# Two binder helices against bS6

The target is small ribosomal subunit protein bS6, from Bacteroidota.

Target sequence: MDIKPKKFKNEYETTFILNPDLPEDGRKKAVDKIVQLIKDNDGTVHNLEHWGMRRLAYPIAKRNSGYYVFIEFNAYSEFIKRLERDFRYDEDIIRYLTVKLDKHALAFNKKRREQGFGMRKELKQ

Starting binder, the first template: SEEERIEQAKEYMRAFIDAFNEFAEEEGPLSDETIEYFKQALIAYVNFRFGVPPEEAEELIDQ

Modelled complex:
């Protein structure tokens, strides 16, 4: 009998901004790469949202716009180091933010979505 | 402009804090650790979205 403790997955959300110069198929390829990376490392994607082309509130790499993508997923914590390394070195990704979600964050986000105050509503203006 | 960016950040922070206070009222007392977690999450998002430095965002929250 193997007595080693089982690893536990955590819940995460990540938002990343793609280079606005990518064509639509390039954007799809970039997103598919991240989704597949999560799956290949025993993660599960719960939700994928394309928030689309947005004017940036501040310039990044001399760009005034970017294509926003949002993913909710679970994964082992050690995978997050790999994900953020891949983000950092991917020239198509100009900015990213990954947040670990505990039970209070999950409940808060659910309440915000039900009341129409979620991240998607924040970006509609 | 930087002024518009800061005002957008303040507007987002007010909305977030109002929503969080309502959530905290409904959930009952939250630990200091949980409150700090939400504060840091807000600071990180404001930096990511609006480019506001973390120390500046923290000062705006403490107002």
């Amino acid at each position: 009998m193997d007595i080693k403790p089982k690893k536990f997955k955590n819940e995460y959300e990540t938002t990343f901004i793609l280079n606005p110069d990518l064509p639509e198929d390039g954007r799809k390829k970039a997103v598919d790469k991240i989704v597949q990376l999560i799956k290949d490392n025993d993660g599960t994607v719960h939700n994928l949202e394309h928030w689309g082309m947005r004017r940036l509130a501040y310039p990044i790499a001399k760009r005034n716009s970017g294509y926003y993508v949002f993913i909710e997923f679970n994964a082992y914590s050690e995978f997050i180091k790999r994900l953020e390394r891949d983000f950092r070195y991917d020239e198509d990704i100009i900015r990213y933010l990954t947040v670990k979600l505990d039970k209070h964050a999950l409940a808060f986000n659910k309440k915000r979505r039900e009341q129409g105050f979620g991240m998607r509503k924040e970006l509609k203006q | 402009s930087e002024e518009e960016r800061i005002e957008q950040a303040k507007e987002y922070m007010r909305a977030f804090i109002d929503a969080f206070n309502e959530f905290a009222e409904e959930e009952g007392p939250l630990s200091d650790e949980t409150i700090e977690y939400f504060k840091q999450a807000l600071i990180a998002y404001v930096n990511f979205r609006f480019g506001v430095p973390p120390e500046e965002a923290e000062e705006l929250i403490d107002q």

Every structure and every binding outcome below was computed, and none has been measured in the laboratory.

## Position 49, on helix 2

The binder's R49 sits on its second helix, where it forms a salt bridge with the target's E122 and rests against L123. What happens if the edit R49F swaps that charge for an aromatic ring?

The modelled interface improves greatly, and R49F joins the template. The salt bridge is gone, but F49 now touches the target's W51, Y68, M119 and L123. Elsewhere, the binder's A19 reaches R112, A44 reaches L97 and Y45 gains a hydrogen bond to E13, while F48 loses its contact with Y68. A likely reason is that a large, greasy ring suits this mostly hydrophobic patch better than a charged side chain does.

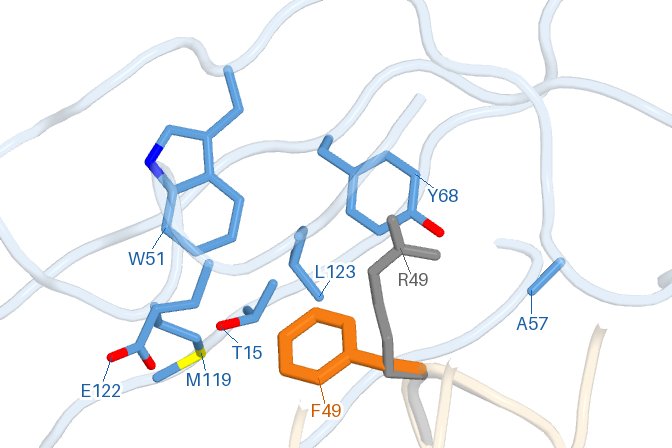
R49F in close-up, with the old side chain in gray, the new one in orange, and the target's T15, W51, A57, Y68, M119, E122 and L123 in blue. Each close-up shows one of several predicted models, with close polar atoms joined by dashes; the discussion ignores those that don't recur across predictions.

## Where helix 2 ends

Just past the helix, the binder's G51 lies in a loop and only grazes the target's Y58. Would the edit G51I, which adds a bulky side chain here, help or hurt?

By the model, this version is far less likely to bind, so the template keeps G51. The contacts alone don't show why: I51 does settle against Y58, and the binder's Y12 and F16 both pick up M119. A19 trades R112 for F117. Perhaps the branched side chain costs the loop some of the flexibility that glycine allows.

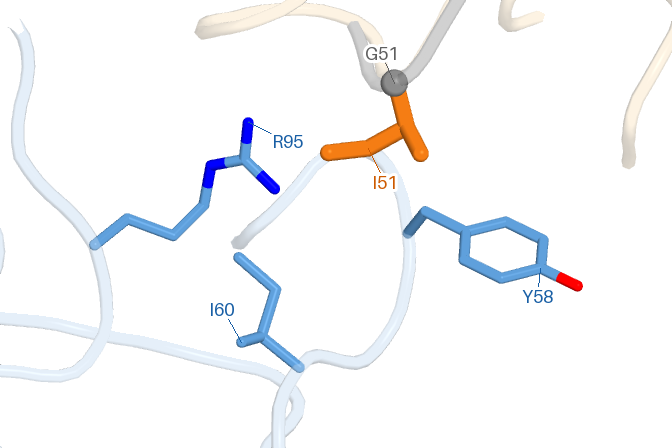
G51I in close-up, with the target's Y58, I60 and R95.

One residue back, the binder's F50 closes the helix and lies against the target's L123. Can a smaller hydrophobic residue do the same job, as in the edit F50V?

It is predicted to weaken binding severely, and F50 stays. The model gives no trustworthy placement for this variant, so its new contacts can't be read. What can be said is that valine offers much less surface than phenylalanine, which may leave L123 poorly covered.

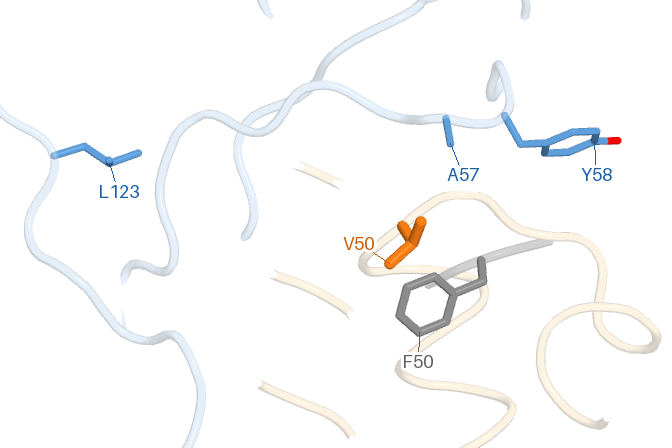
F50V in close-up, with the target's A57, Y58 and L123.

What if the same position turns polar instead, with the edit F50N?

Again the modelled interface deteriorates sharply, and the template is unchanged. This variant has no dependable pose either, so the explanation has to come from the residue it replaces. Asparagine is small and polar, and it probably makes a poor partner for a hydrophobic neighbor such as L123.

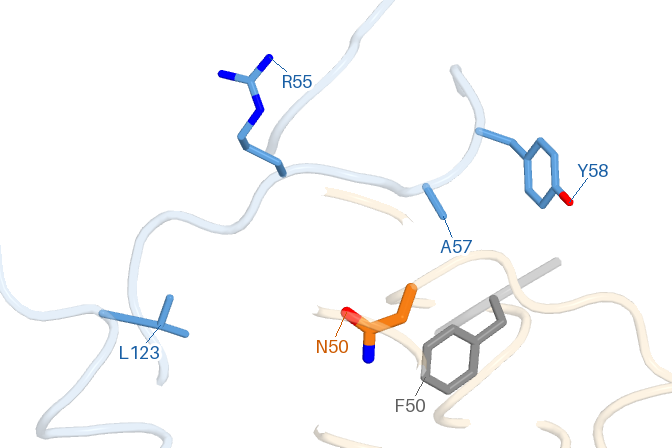
F50N in close-up, with the target's R55, A57, Y58 and L123.

Back in the loop, the edit G51D puts a compact, negatively charged side chain beside the target's Y58. Does it matter?

Hardly at all: predicted binding is about the same, and G51 is kept. D51 makes a fuller contact with Y58 than glycine did, yet that brings no predicted gain. Perhaps one added contact at the loop is too minor to count for much.

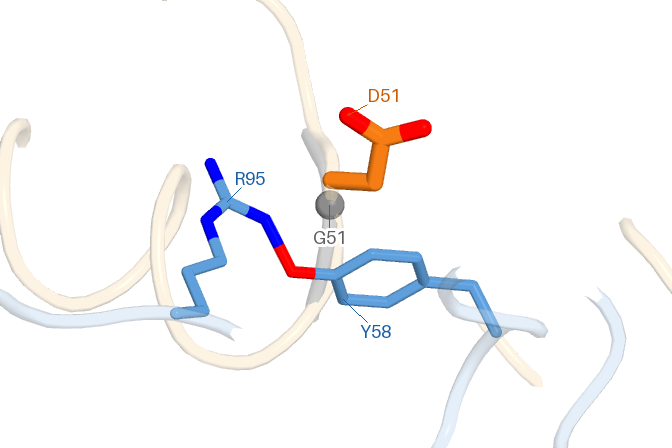
G51D in close-up, with the target's Y58 and R95.

## Beside R95 and the neighboring strands

The binder's N47 faces the target's R95 and holds it with two hydrogen bonds, one from its backbone and one from its side chain. How does the edit N47R, which brings in a long, positive side chain, fare?

Much worse: the variant is far less likely to bind, by the model, and N47 remains. Both hydrogen bonds disappear, and R47 ends up close to R95. Two positive charges near each other repel, which is a plausible reason for the drop. The binder's R5 also loses its contact with Y58.

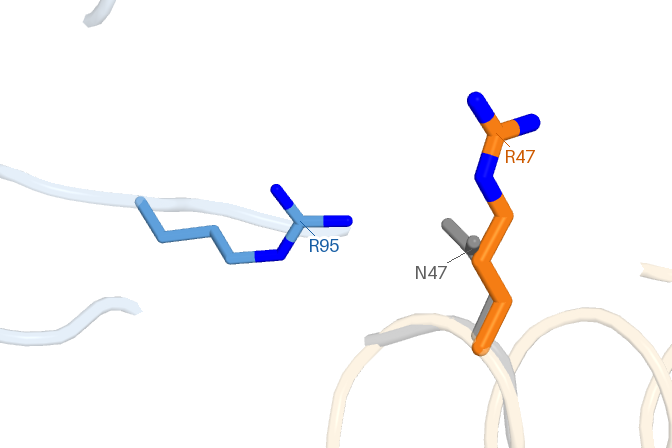
N47R in close-up, with the target's R95.

Next door, the binder's F48 is surrounded by the target's T15, I17, R95, Y96 and L97, and its backbone hydrogen-bonds to Y58 and R95. Could leucine fill the same space, as in the edit F48L?

The prediction is a large loss of binding, and the template holds on to F48. With no reliable pose for the variant, it is unclear which of those contacts survive. Leucine is hydrophobic too, but it is smaller and has no aromatic ring, so it may fill this broad site incompletely.

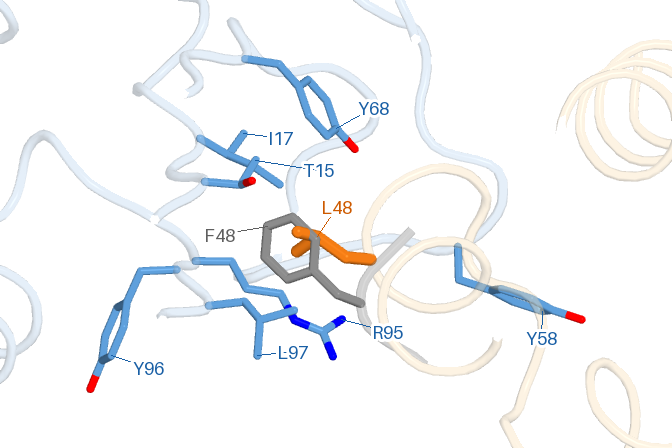
F48L in close-up, with the target's T15, I17, Y58, Y68, R95, Y96 and L97.

## Around H104

At the far end of helix 1, the binder's E27 makes only glancing contact with the target's H104. The edit E27Q keeps nearly the same shape and removes the negative charge. Is that enough to register?

It is: the edit is predicted to strengthen binding, and E27Q joins R49F in the template. The contacts explain little of this. Q27 grazes H104 just as E27 did, and the one recorded-looking difference is distant, with the binder's Y12 now reaching M119. One possibility is that the glutamate's charge had no good partner here, so losing it costs nothing.

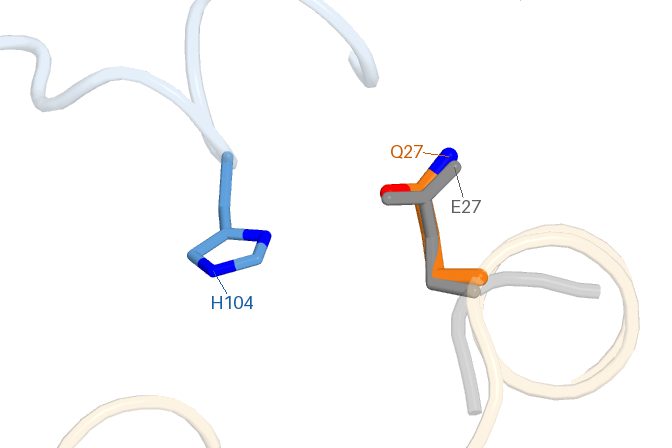
E27Q in close-up, with the target's H104.

The binder's T34, near the start of helix 2, also lies against H104. What does the edit T34V do, given that valine has almost the same size and shape but no hydroxyl group?

The modelled interface deteriorates, though not drastically, and T34 is retained. V34 still touches H104, so the local contact looks intact. Away from the site, the binder's F49 loses its contact with T15. The missing polar group may matter beside a histidine, but the contacts don't settle it.

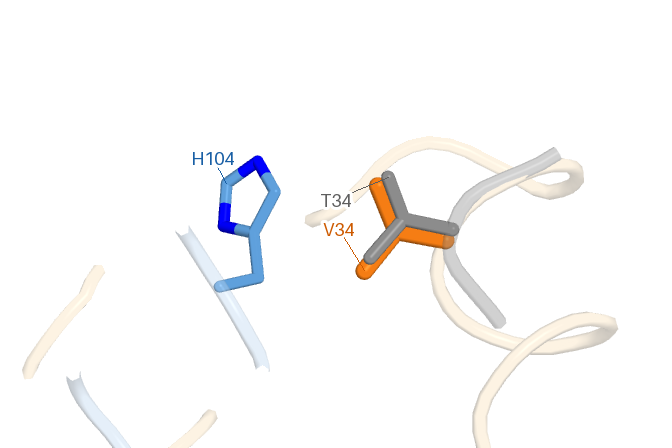
T34V in close-up, with the target's H104.

Position 27 now carries glutamine. Would a large aromatic side chain make more of the same spot, as in the edit Q27Y?

The model sees practically no difference, so Q27 stays. Y27 does gain ground, touching the target's H104 and A107, and the binder's L30 comes into contact with H104. In exchange, the binder's F20 lets go of F108. These gains and losses may simply cancel.

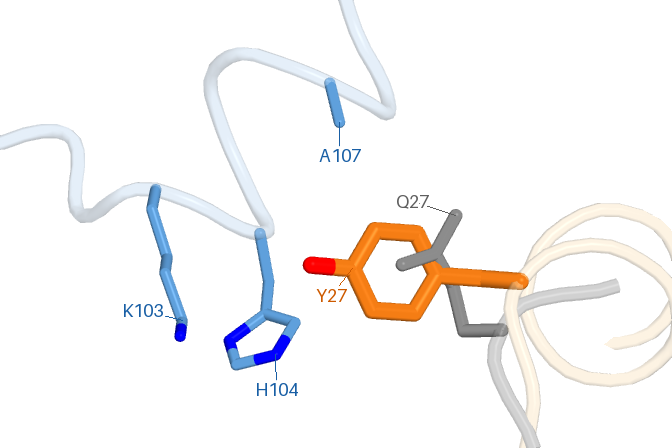
Q27Y in close-up, with the target's K103, H104 and A107.

## F50 and Y45, on helix 2

In the current template, the binder's F50 leans on the target's A57. Leucine is larger than valine and fully hydrophobic, so does the edit F50L preserve what phenylalanine does?

Binding is predicted to weaken severely, and F50 is kept once more. No confident placement comes out of the model, so the new contacts remain unknown. Since leucine is greasy and fairly large, the result suggests that this position depends on the aromatic ring itself, or on its full size.

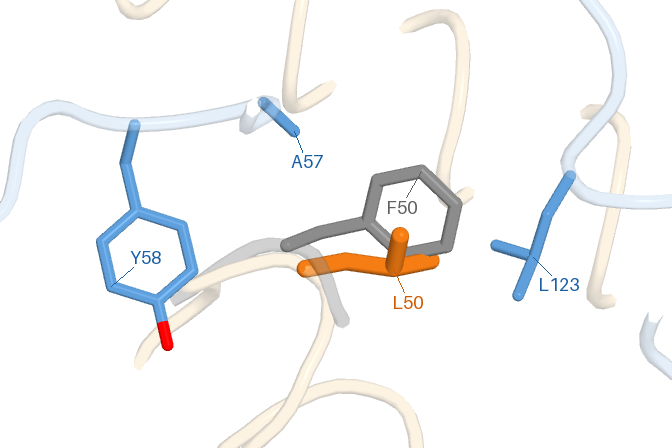
F50L, laid onto the earlier design's pose, with the target's A57, Y58 and L123.

The binder's Y45 combines two roles: it hydrogen-bonds to the target's E13 and lies against L97, V99 and M119. What remains if the edit Y45S keeps a hydroxyl group but removes the ring?

Very little, and the variant is far less likely to bind, by the model. The template keeps Y45. S45 merely brushes L97, while the hydrogen bond and the other contacts are gone. The simplest inference is that serine is too short to reach what tyrosine reached.

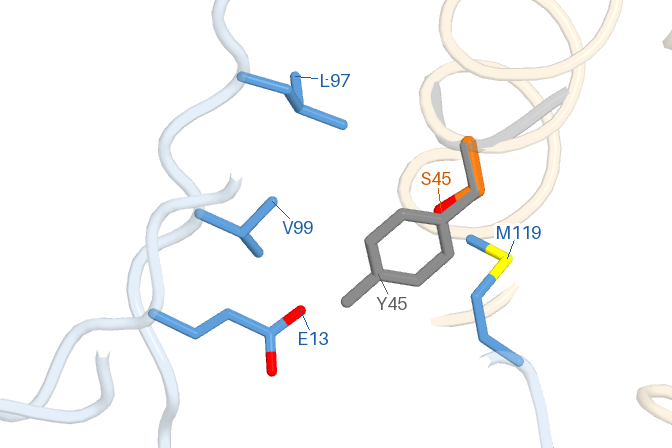
Y45S in close-up, with the target's E13, L97, V99 and M119.

Then what about going the other way, with the edit Y45W and its larger ring system?

The modelled interface deteriorates just as clearly, by a large margin, and Y45 remains. This happens even though W45 touches more of the target: it keeps L97, V99 and M119 and adds E13 and T15. What it gives up is the hydrogen bond to E13, and the binder's F49 loses T15. Tryptophan lacks tyrosine's hydroxyl group, which may be part of the reason.

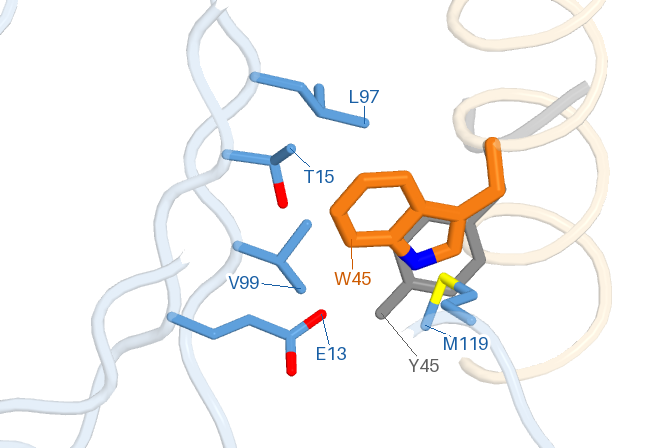
Y45W in close-up, with the target's E13, T15, L97, V99 and M119.

## Helix 1 near E122, and the loop again

The binder's A15 is a small residue on helix 1 that just skims the target's E122. Does the edit A15L, with its longer hydrophobic side chain, add anything?

No clear change is predicted, and A15 stays in the template. L15 makes firmer contact with E122, while the binder's Y12 loses M119. A hydrophobic side chain gains little from a charged neighbor, which may be why the extra contact doesn't pay.

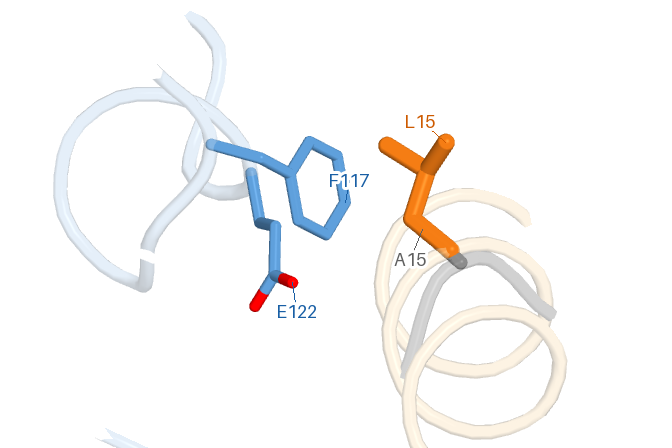
A15L in close-up, with the target's F117 and E122.

The edit G51D was tried when the template had R49F alone. With E27Q now present as well, does it behave the same way?

Not quite: this round it is predicted to weaken binding, so G51 is kept. D51 again rests against the target's Y58, but the binder's F49 loses its contact with T15. Whether that loss explains the poorer result is uncertain. Taken together, the two rounds place this edit somewhere between neutral and harmful.

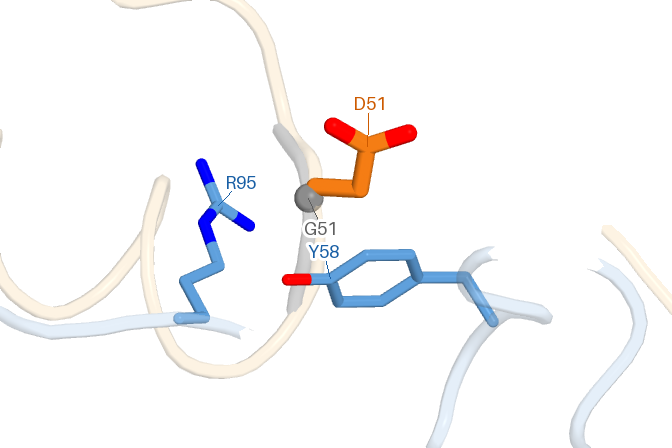
G51D in the later template, in close-up, with the target's Y58 and R95.

## Positions 49 and 41, on helix 2

The binder's F49 now touches the target's T15, W51, Y68, M119 and L123. How much rests on that ring, if the edit F49A cuts the side chain back to a stub?

A great deal, it seems: predicted binding falls sharply, and F49 stays. The variant has no pose firm enough to read contacts from. Still, alanine is far too small to cover five neighbors, so an unfilled gap is a reasonable inference.

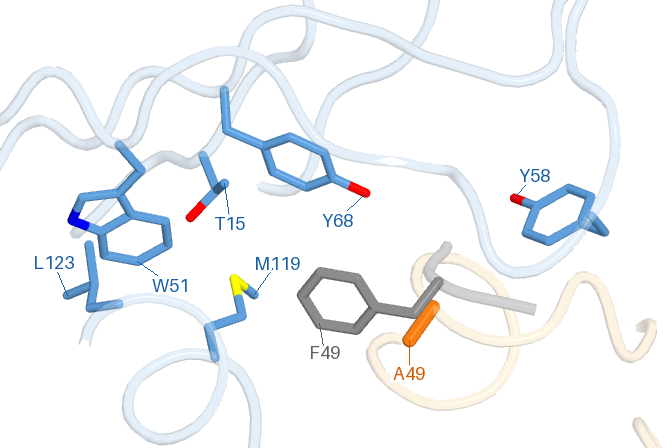
F49A in close-up, with the target's T15, W51, Y58, Y68, M119 and L123.

One helical turn before Y45, the binder's A41 makes no steady contact with the target. Can the edit A41Y put this idle position to use?

Yes, by the model, which rates the new version more likely to bind. A41Y enters the template beside R49F and E27Q. Y41 hydrogen-bonds to the target's E13 and lies against both E13 and V99, although the binder's F49 loses T15. A tyrosine can offer a polar group and a hydrophobic ring together, which plausibly suits this mixed pair.

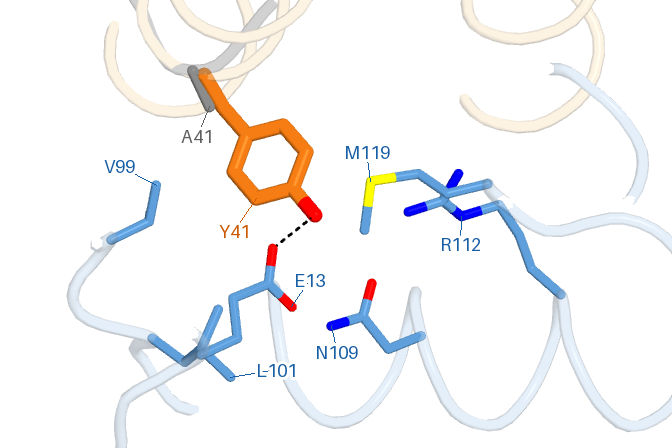
A41Y in close-up, with the target's E13, V99, L101, N109, R112 and M119.

## F23 on helix 1, and F49 once more

On helix 1, the binder's F23 nestles among the target's H104, A107, F108 and K111. Can a flexible, unbranched hydrophobic side chain replace it, as in the edit F23M?

The edit is predicted to weaken binding, and F23 remains. M23 keeps only F108 of the four neighbors, and the binder's E26 loses its close contact with K111. Methionine is hydrophobic but has no flat ring, so it may cover this surface less well.

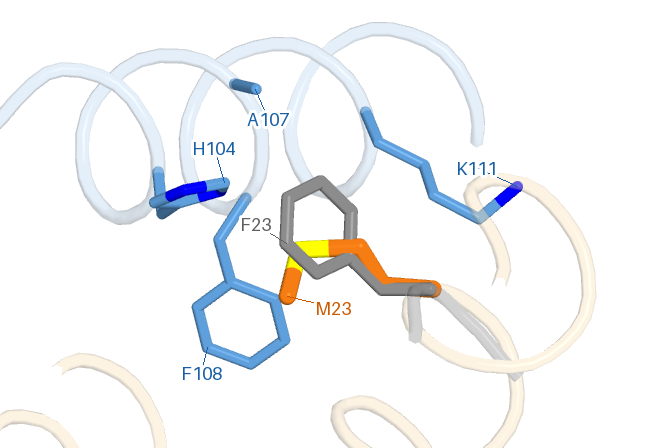
F23M in close-up, with the target's H104, A107, F108 and K111.

At position 49, would a mid-sized hydrophobic side chain be enough, as in the edit F49V?

The modelled interface deteriorates, and the template keeps F49. V49 touches only L123, leaving W51, Y68 and M119 behind. Other contacts shift too: the binder's L30 gains H104 and Y45 gains a hydrogen bond to T15, but E26 loses contact with K111, Y45 loses V99, and N47 loses its backbone hydrogen bond to R95. Valine's smaller size is the likeliest cause.

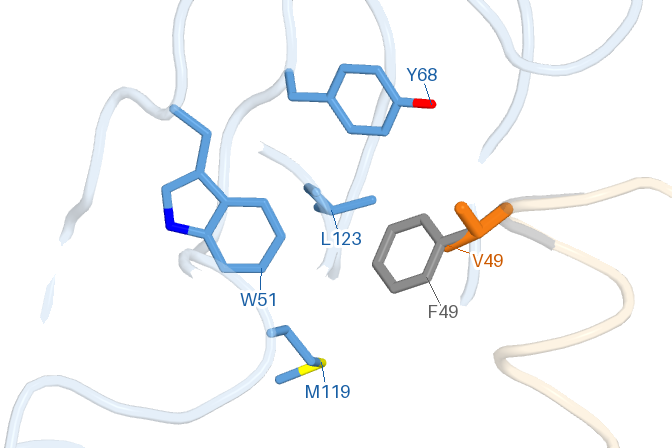
F49V in close-up, with the target's W51, Y68, M119 and L123.

## The whole interface

The best design overall is the template that carries R49F/E27Q/A41Y. It is predicted to bind far better than the starting binder.

Final binder: SEEERIEQAKEYMRAFIDAFNEFAEEQGPLSDETIEYFKQYLIAYVNFFFGVPPEEAEELIDQ

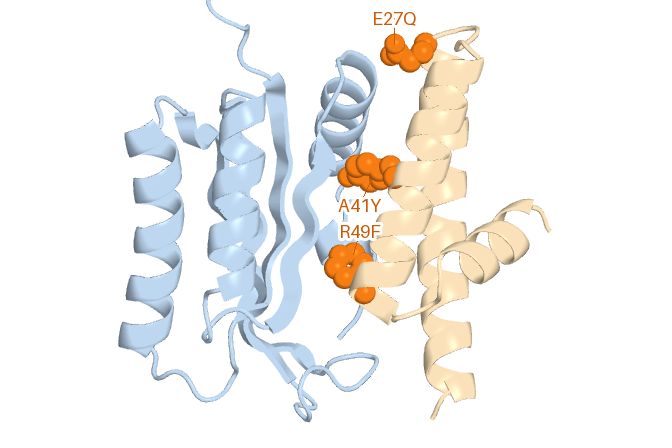
The whole final complex, with the target in pale blue, the binder in pale orange, and the side chains that differ from the start as orange spheres.

## What bS6 wants from this binder

The predictions favor a row of aromatic residues along helix 2. Position 49 wants a phenylalanine against W51, Y68, M119 and L123; arginine, alanine and valine all score worse there. Position 50 also wants phenylalanine, near A57 and L123, since valine, asparagine and leucine each bring a large predicted loss. At position 48, phenylalanine is strongly preferred over leucine, the only alternative tried.

Tyrosine suits the places where hydrophobic surface meets E13. At position 45, both the smaller serine and the larger tryptophan do badly, so size and a well-placed polar group may both count. At position 41, tyrosine improves on alanine by using a site that had been idle.

Near R95, the predictions favor asparagine at position 47 and warn against a positive charge. On helix 1, phenylalanine at position 23 is favored over methionine. The binder's E22 and E26 form salt bridges with K111 in the final model, which makes chemical sense, but neither was varied, so their worth is untested.

Other positions call for restraint. Position 27 does better with neutral glutamine than with glutamate, and tyrosine adds nothing more. Threonine is preferred to valine at position 34, for reasons the contacts leave open. Position 15 tolerates leucine without benefit. In the loop, glycine at position 51 is the safest choice: isoleucine is strongly disfavored, and aspartate ranges from neutral to worse.

The broader lesson is that more contact is not always better. Several edits touched more of the target without any predicted gain, so the kind of contact deserves as much attention as the number.